The starting design was an 81-residue minibinder set against the ribosomal silencing factor RsfS from the Bacteroidota/Chlorobiota group. All structures and binding outcomes here were predicted, not measured.

Target: MPSTPKPLSQPRTRKRATSTPAHALAAQAVDAVLDKKAVDVVVMDMRDVSGVADFFVICTGESDRQIKAVAEAVREQVREASGELPWHTEGLDHLQWVLLDYVDVVVHVFEAEKRAFYDLERLWGDAPSEPVPEGGRAADIALLRRASAAETAG

Starting binder: QLPGLEGGGRAYLIALYAEAVLFYEEYKGKDKKAVEKFVNEKIKEVEEIKKEVEKKPPSYPRNKDIEFAENMIKQLKALLQ

Co-folded model of the target and the binder:
Amino acid sequence: MPSTPKPLSQPRTRKRATSTPAHALAAQAVDAVLDKKAVDVVVMDMRDVSGVADFFVICTGESDRQIKAVAEAVREQVREASGELPWHTEGLDHLQWVLLDYVDVVVHVFEAEKRAFYDLERLWGDAPSEPVPEGGRAADIALLRRASAAETAG
Amino acid sequence: QLPGLEGGGRAYLIALYAEAVLFYEEYKGKDKKAVEKFVNEKIKEVEEIKKEVEKKPPSYPRNKDIEFAENMIKQLKALLQ
């Protein structure tokens, strides 16, 4: 008789003081944006460049409706997975650039024109970046495995 | 003020930084005085936001917002050296 199920959910409590590791938080966000079919999903390792955020997750929605759905999916799925809520959310009134600021991870949901204009990947071009491959998931992102930044040390 | 952003948050600071760097990249080597003026104006805007954030009670997220603003100011000043 099977007796070793692993719970997929954890108790959510308002008293949880432990922050979710940034790699796990970014992975949850990546899978959430993919579930809503965001395109051009990229993870940037910001730890050695900005010194303030650990990761950016950047993606594109192809319509206002999709941008809203992507942002809502990130908020809902990150909350369900780890109990984390954004410190700040911006852009929901206009749906051109929605930002969910989880402090150590910042999720950017752009429309295509605004993404091209701000071009955050070029602005922080020294940051390691990795696109999610076609049909891939967060598990396929090497930057989100532990010690990815430390692997560049000689 | 940037369209579509409410201001005072991480996205607004990112947009200010991006505009300063984009202007620097476009005009470096073409008009040193214009670059210095524009970048210094963006630095002043980031400093004013930092002052408003500093009025909030200390917290991990609030302190990270201040660190982000300080890092941006440092990086923008480095462009002018």
């Amino acid at each position: 008789m099977p007796s070793t199920p692993k719970p997929l959910s954890q108790p959510r409590t308002r008293k949880r003081a432990t922050s979710t590791p940034a790699h796990a938080l970014a992975a949850q966000a990546v899978d959430a944006v993919l579930d809503k079919k965001a395109v051009d999903v990229v993870v940037m390792d910001m730890r050695d460049v900005s010194g303030v955020a650990d990761f950016f997750v950047i993606c594109t929605g192809e319509s206002d409706r999709q941008i809203k759905a992507v942002a809502e999916a990130v908020r809902e799925q990150v909350r369900e997975a780890s109990g984390e809520l954004p410190w700040h959310t911006e852009g929901l009134d206009h749906l051109q650039w929605v930002l969910l600021d989880y402090v150590d991870v910042v999720v950017h949901v752009f429309e295509a024109e605004k993404r091209a204009f701000y071009d955050l990947e070029r602005l922080w071009g020294d940051a390691p970046s990795e696109p999610v491959p076609e049909g891939g998931r967060a598990a396929d992102i090497a930057l989100l495995r532990r010690a990815s930044a430390a692997e560049t040390a000689g | 003020q940037l369209p579509g952003l409410e201001g005072g948050g991480r996205a607004y600071l990112i947009a200010l930084y991006a505009e300063a760097v984009l202007f620097y990249e476009e005009y470096k080597g073409k008009d040193k005085k214009a670059v210095e003026k524009f970048v210094n104006e963006k630095i002043k805007e980031v400093e004013e936001i930092k002052k408003e954030v500093e009025k909030k009670p200390p917290s991990y997220p609030r302190n990270k917002d201040i660190e982000f603003a300080e890092n941006m100011i440092k990086q923008l000043k480095a462009l002018l050296q």

Along the binder's first helix, Ile14, Ala15, Tyr17, Ala18 and Val21 covered a hydrophobic surface formed by target Trp97, Tyr118, Leu123 and Trp124, while binder Arg10 made a salt bridge with target Asp101. The third helix lay across target Ser50, Val52, Trp87, Val103 and Asp104. Each variant mutated the best binder so far, called the reference, and was compared with it.

## Variant 1: position 19

Alanine in place of Glu19 left predicted binding about the same. This first-helix glutamate only grazed target Tyr118, so there was probably little to lose, and alanine made no lasting contact. The start remained the reference.

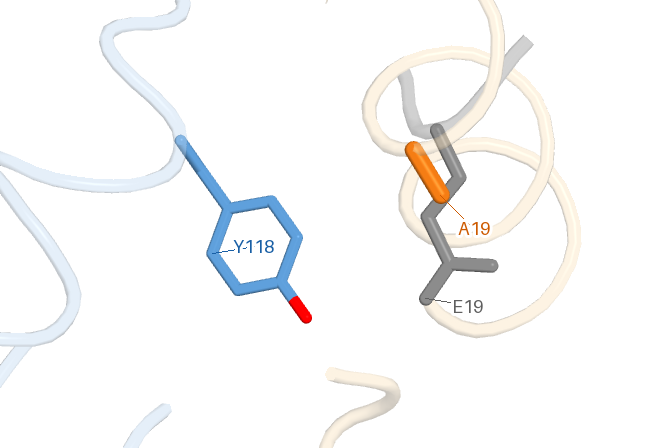
Alanine (orange) in place of Glu19 (gray), with target Tyr118 (blue). Dashes in these pictures mark polar contacts in a single prediction; the text goes by what most predictions agree on, which may be fewer bonds.

## Variant 2: positions 14, 61 and 64

Predicted affinity was severely compromised with phenylalanine in place of both Ile14 and Lys64 and isoleucine in place of Pro61. The binder docked differently. Its Phe14 exchanged target Trp124 for the helix around Tyr118, its Ile61 left target Trp87 and Val103 for His88, and its Phe64 lacked lysine's hydrogen bond to the target Val52 backbone. The added bulk may not have fitted the original arrangement, and the set was dropped.

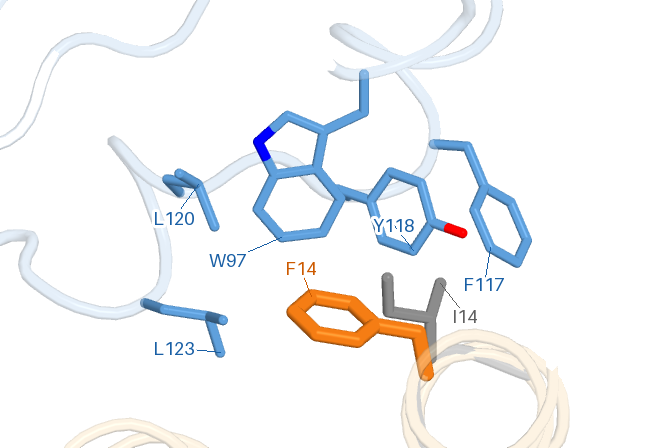
Phenylalanine in place of Ile14, the old binder overlaid on the new pose, with target Trp97, Phe117, Tyr118 and Leu123.

## Variant 3: positions 56 and 72

Introduced together, methionine in place of Lys56 and isoleucine in place of Met72 improved predicted binding. Loop position 56, previously unengaged, now rested on target Trp87, whose ring suits a flexible nonpolar partner. Position 72 made no lasting contact either way, while binder Glu19 gained a hydrogen bond to target Tyr118. Neither mutation was tested alone, and both entered the reference.

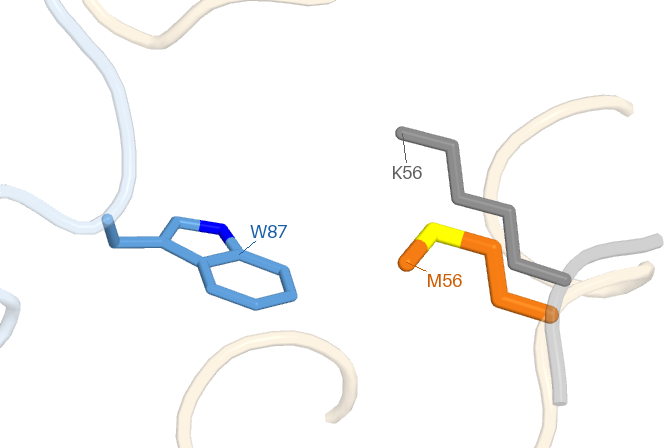
Methionine in place of Lys56, with target Trp87.

## Variant 4: positions 14, 15 and 22

Modelled binding moved downward with leucine in place of Ile14, phenylalanine in place of Ala15 and valine in place of Leu22. All still touched the target, but binder Leu14 traded target Trp97 for Phe56 and Leu99, and the binder's N-terminal loop lost its packing. Crowding near target Trp97 is one possible cause. None was kept.

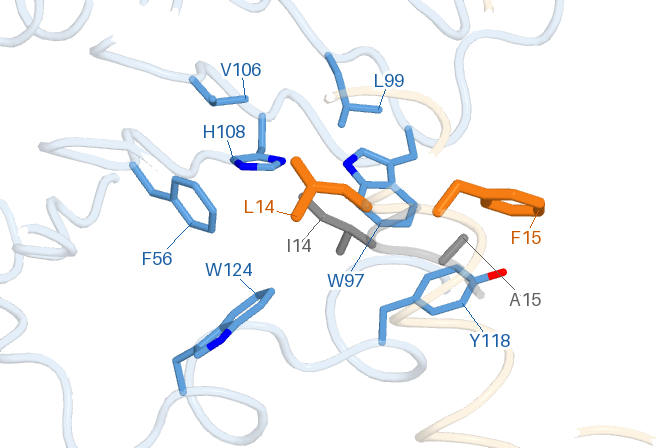
Leucine in place of Ile14 and phenylalanine in place of Ala15, with target Phe56, Trp97, Leu99 and Trp124.

## Variant 5: positions 10, 17 and 61

Computed affinity suffered with methionine in place of both Arg10 and Pro61 and threonine in place of Tyr17. The pose shifted, binder Met10 could not form the salt bridge to target Asp101, and the shorter Thr17 no longer reached target Trp124. Binder Met61 retained proline's partners. The reference stood.

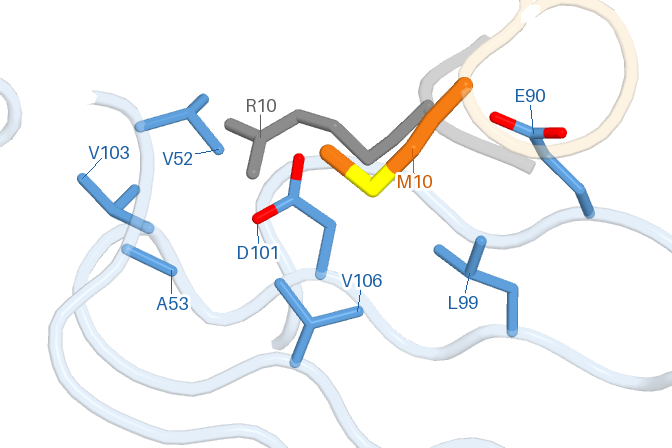
Methionine in place of Arg10, with target Glu90, Leu99, Asp101 and Val106.

## Variant 6: position 9

On its own, isoleucine in place of Gly9 improved predicted binding and was carried forward. Just before the first helix, a glancing contact with target Glu90 became a backbone hydrogen bond. Binder Arg10 and Ala18 gained packing on target Leu99 and Leu123, respectively, although N-terminal contacts were lost. The branched side chain may have helped by restricting the backbone.

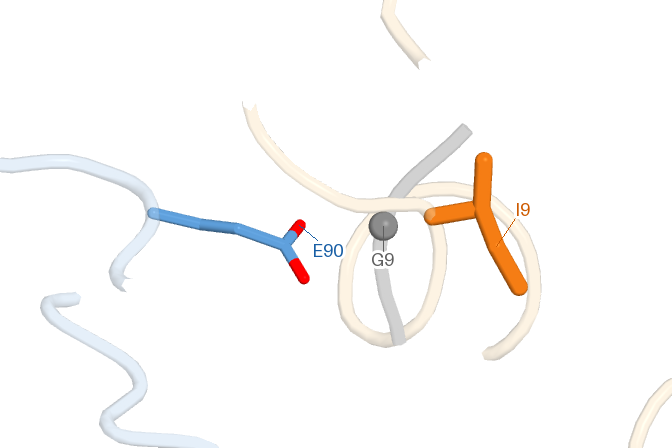
Isoleucine in place of Gly9, with target Glu90.

## Variant 7: position 10

Histidine in place of Arg10 lowered predicted binding and was not kept. It still lay against target Leu99 and Asp101, but lost the salt bridge and the hydrogen bonds to the target backbone at Val52 and Val103. Arginine's reach and positive charge therefore appeared to matter.

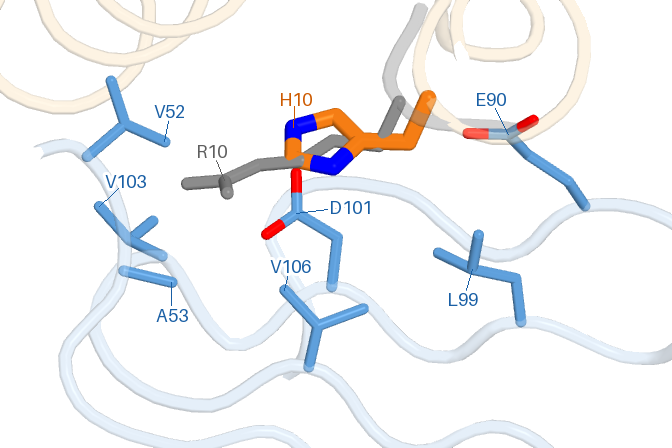
Histidine in place of Arg10, with target Val52, Asp101 and Val103.

## Variant 8: position 9

Expected affinity was compromised by lysine in place of Ile9. Despite its complementary charge, lysine only brushed target Glu90, and the backbone hydrogen bond disappeared. Binder Ala18 also left target Leu123. Local shape seemed more important than charge, and isoleucine stayed.

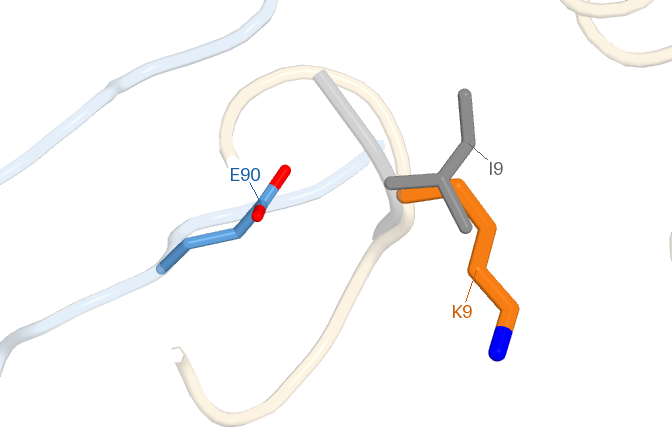
Lysine in place of Ile9, with target Glu90.

## Variant 9: positions 10 and 17

In this binder, tyrosine in place of Arg10 with valine in place of Tyr17 greatly impaired predicted binding. Binder Tyr10 kept target Leu99 but lost Asp101, while binder Val17 lost target Leu123 and scarcely reached Trp124. Binder Tyr60 and Pro61 shed contacts too, suggesting that the disturbance spread to the third helix. The pair was discarded.

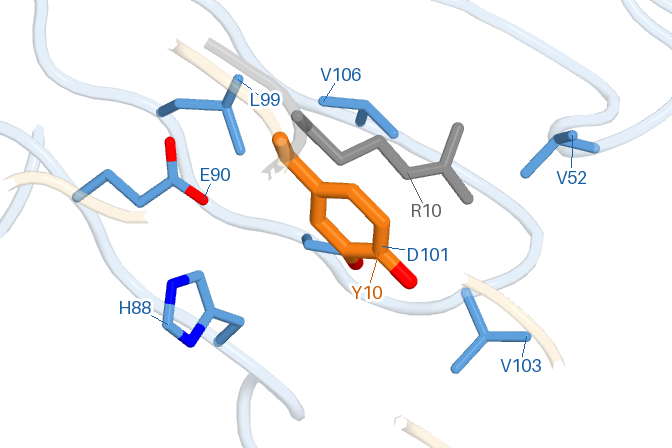
Tyrosine in place of Arg10, with target Glu90, Leu99 and Asp101.

## Variant 10: positions 9 and 60

Modelled binding fell steeply with histidine in place of Ile9 and isoleucine in place of Tyr60. Histidine lost the backbone hydrogen bond to target Glu90. Isoleucine, lacking tyrosine's ring and hydroxyl, gave up the packing on target Val103 and Asp104 and the hydrogen bond to the latter. Either loss could have contributed, and neither mutation was kept.

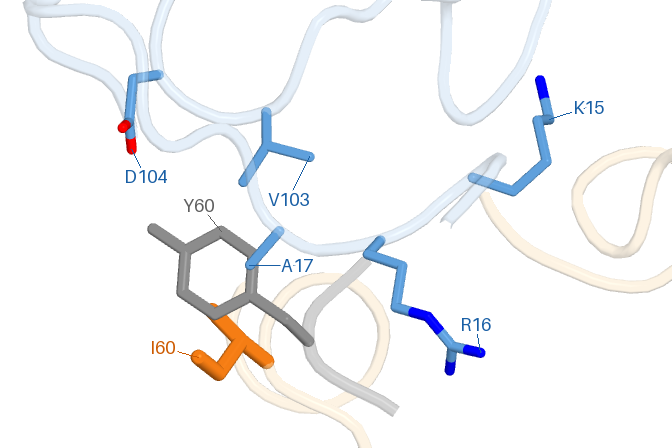
Isoleucine in place of Tyr60, with target Ala17, Val103 and Asp104.

## Variant 11: positions 15 and 64

Predicted affinity was essentially unaltered by glycine in place of Ala15 and arginine in place of Lys64. Arginine gained a salt bridge with target Asp104 but approached the like charge of target Arg14, and glycine loosened the contact with target Tyr118. These effects may have cancelled. The reference was unchanged.

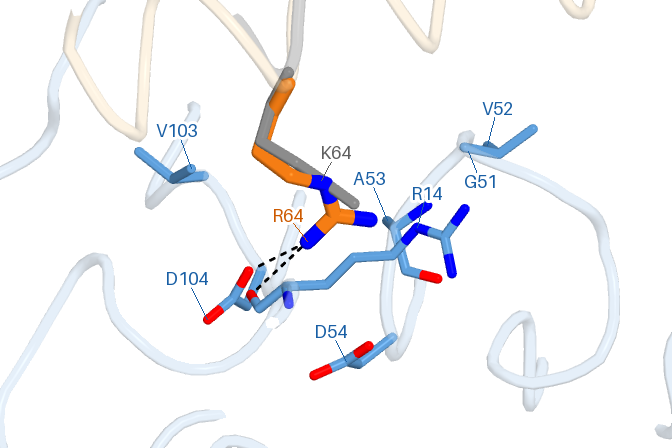
Arginine in place of Lys64, with target Arg14, Val103 and Asp104.

## Variant 12: positions 9, 29 and 72

Together, glycine in place of Ile9, asparagine in place of Gly29 and methionine in place of Ile72 impaired computed binding. The pose shifted, and position 9 again lost its backbone hydrogen bond to target Glu90, a plausible cause given variant 6. Binder Asn29, in a loop, and Met72 had no stable target partners. The set was dropped.

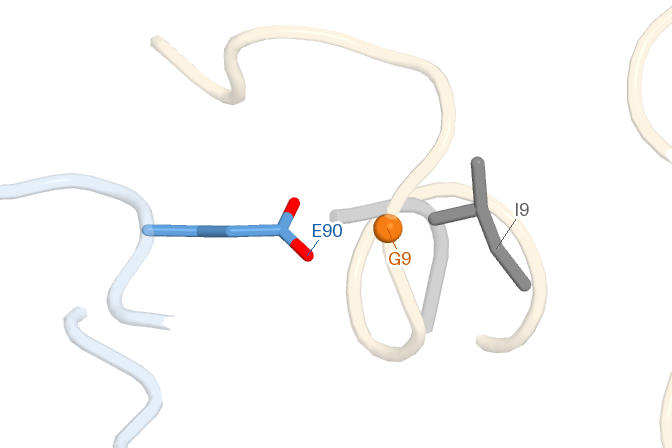
Glycine in place of Ile9, with target Glu90.

## Variant 13: positions 10 and 68

Predicted binding dropped sharply with glutamate in place of Arg10 and glycine in place of Phe68. The variant could not be placed reliably, so its contacts were unknown. In the old arrangement, glutamate would probably have repelled target Asp101, and glycine would have removed the ring lying against target Val52 and Trp124. Neither was retained.

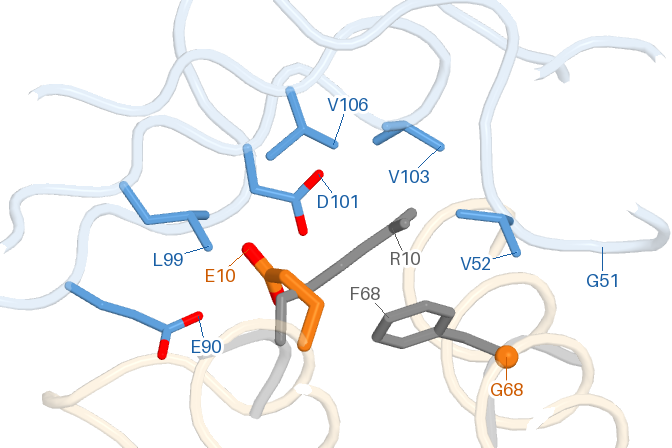
Glutamate in place of Arg10 and glycine in place of Phe68, overlaid on the reference pose, with target Val52 and Asp101.

## Variant 14: positions 12, 17 and 22

Expected affinity improved with proline in place of Tyr12, leucine in place of Tyr17 and asparagine in place of Leu22, giving a new reference. Leucine preserved the packing on target Leu123 and Trp124 without tyrosine's hydrogen bond. Asparagine exchanged packing on target Phe117 for a hydrogen bond to target Arg122. Proline, like tyrosine, only skimmed target Glu90, but may have steadied the start of the helix, as nearby binder Gly7 gained a backbone hydrogen bond to target His88. No single mutation could be credited.

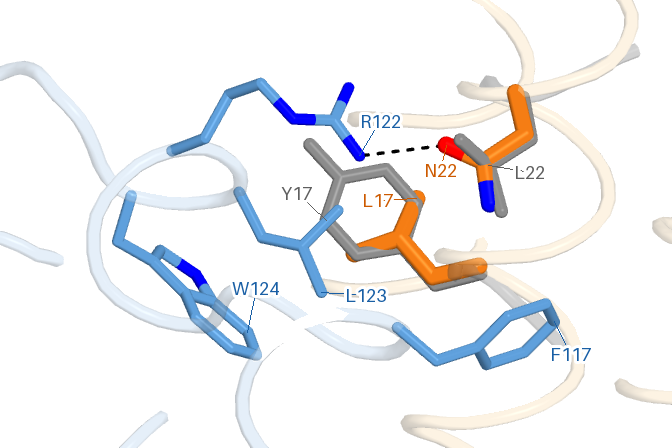
Leucine in place of Tyr17 and asparagine in place of Leu22, with target Phe117, Arg122, Leu123 and Trp124.

## Variant 15: positions 17 and 22

When combined, isoleucine in place of Leu17 and leucine in place of Asn22 had little effect on predicted binding. Isoleucine held target Leu123 but not Trp124, and leucine returned to target Phe117. The hydrogen bond to target Arg122 thus looked replaceable. The reference stood.

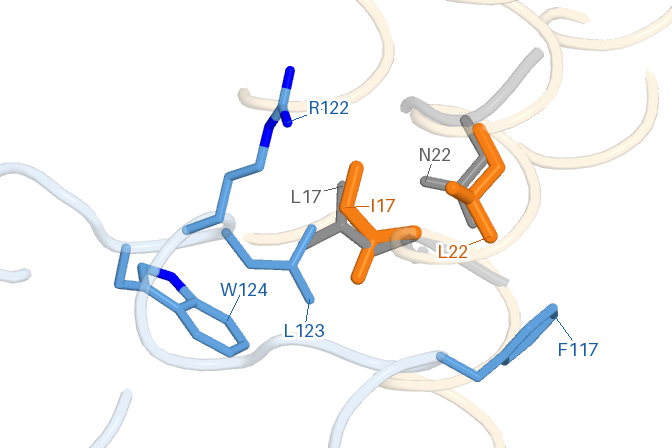
Isoleucine in place of Leu17 and leucine in place of Asn22, with target Phe117, Arg122, Leu123 and Trp124.

## Variant 16: positions 7, 8 and 65

Modelled binding declined with threonine in place of Gly7, lysine in place of Gly8 and methionine in place of Asp65. The binder adopted a different pose. Both loop positions disengaged, losing the hydrogen bond to target His88, and methionine lay against target Val52, whereas aspartate had hydrogen-bonded to target Trp87. The loop may have needed glycine's flexibility, though this was not isolated. None was kept.

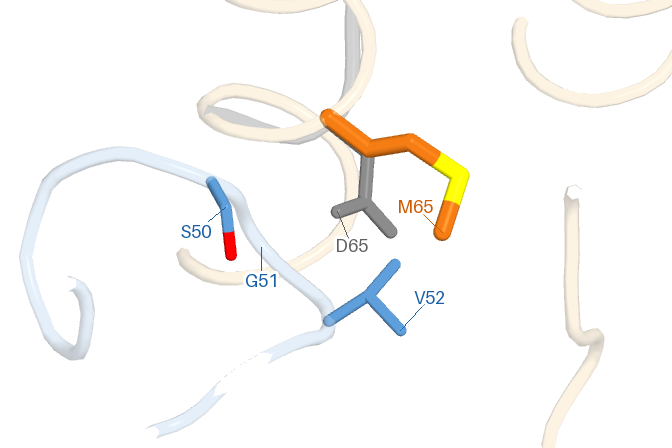
Methionine in place of Asp65, the old binder overlaid on the new pose, with target Ser50, Gly51 and Val52.

## The resulting design

Variant 14 was the best overall, with a confidently modelled interface and far better predicted binding than the start. It carried Ile9, Pro12, Leu17, Asn22, Met56 and Ile72.

Final binder: QLPGLEGGIRAPLIALLAEAVNFYEEYKGKDKKAVEKFVNEKIKEVEEIKKEVEKMPPSYPRNKDIEFAENIIKQLKALLQ

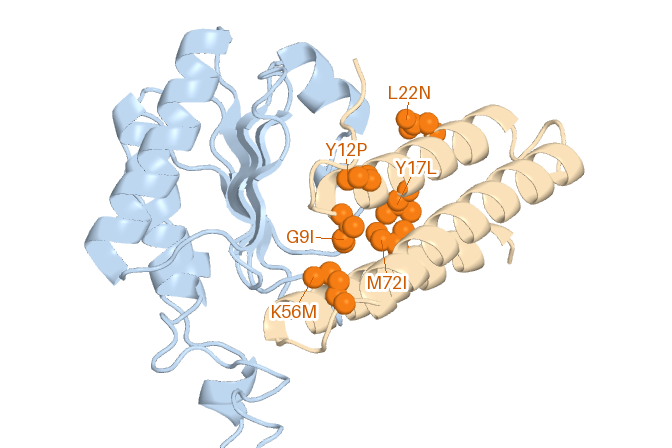
The final complex, with the target pale blue, the binder pale orange and side chains that differ from the start as orange spheres.

The predictions favored arginine at binder position 10, pairing with target Asp101 and reaching the backbone of target Val52 and Val103. Every variant replacing it fared worse, although only histidine was tested alone. Isoleucine was preferred at position 9, perhaps for backbone shape, since it was not among the final design's direct contacts.

Against target Trp97, Tyr118, Leu123 and Trp124, the favored binder face was aliphatic: Ile14, Ala15, Leu17, Ala18 and Val21, with asparagine or leucine acceptable at position 22. Elsewhere, the best model placed binder Met56, Pro61 and Asp65 around target Trp87, binder Tyr60 on target Val103 and Asp104, and binder Phe68 and Ile72 on target Trp124.

The predictions argued against glycine or lysine at binder position 9. On the weaker evidence of combined mutations, they also disfavored phenylalanine at 14 or 15, short side chains at 17, losing the rings at 60 or 68, and replacing the glycines at 7 and 8.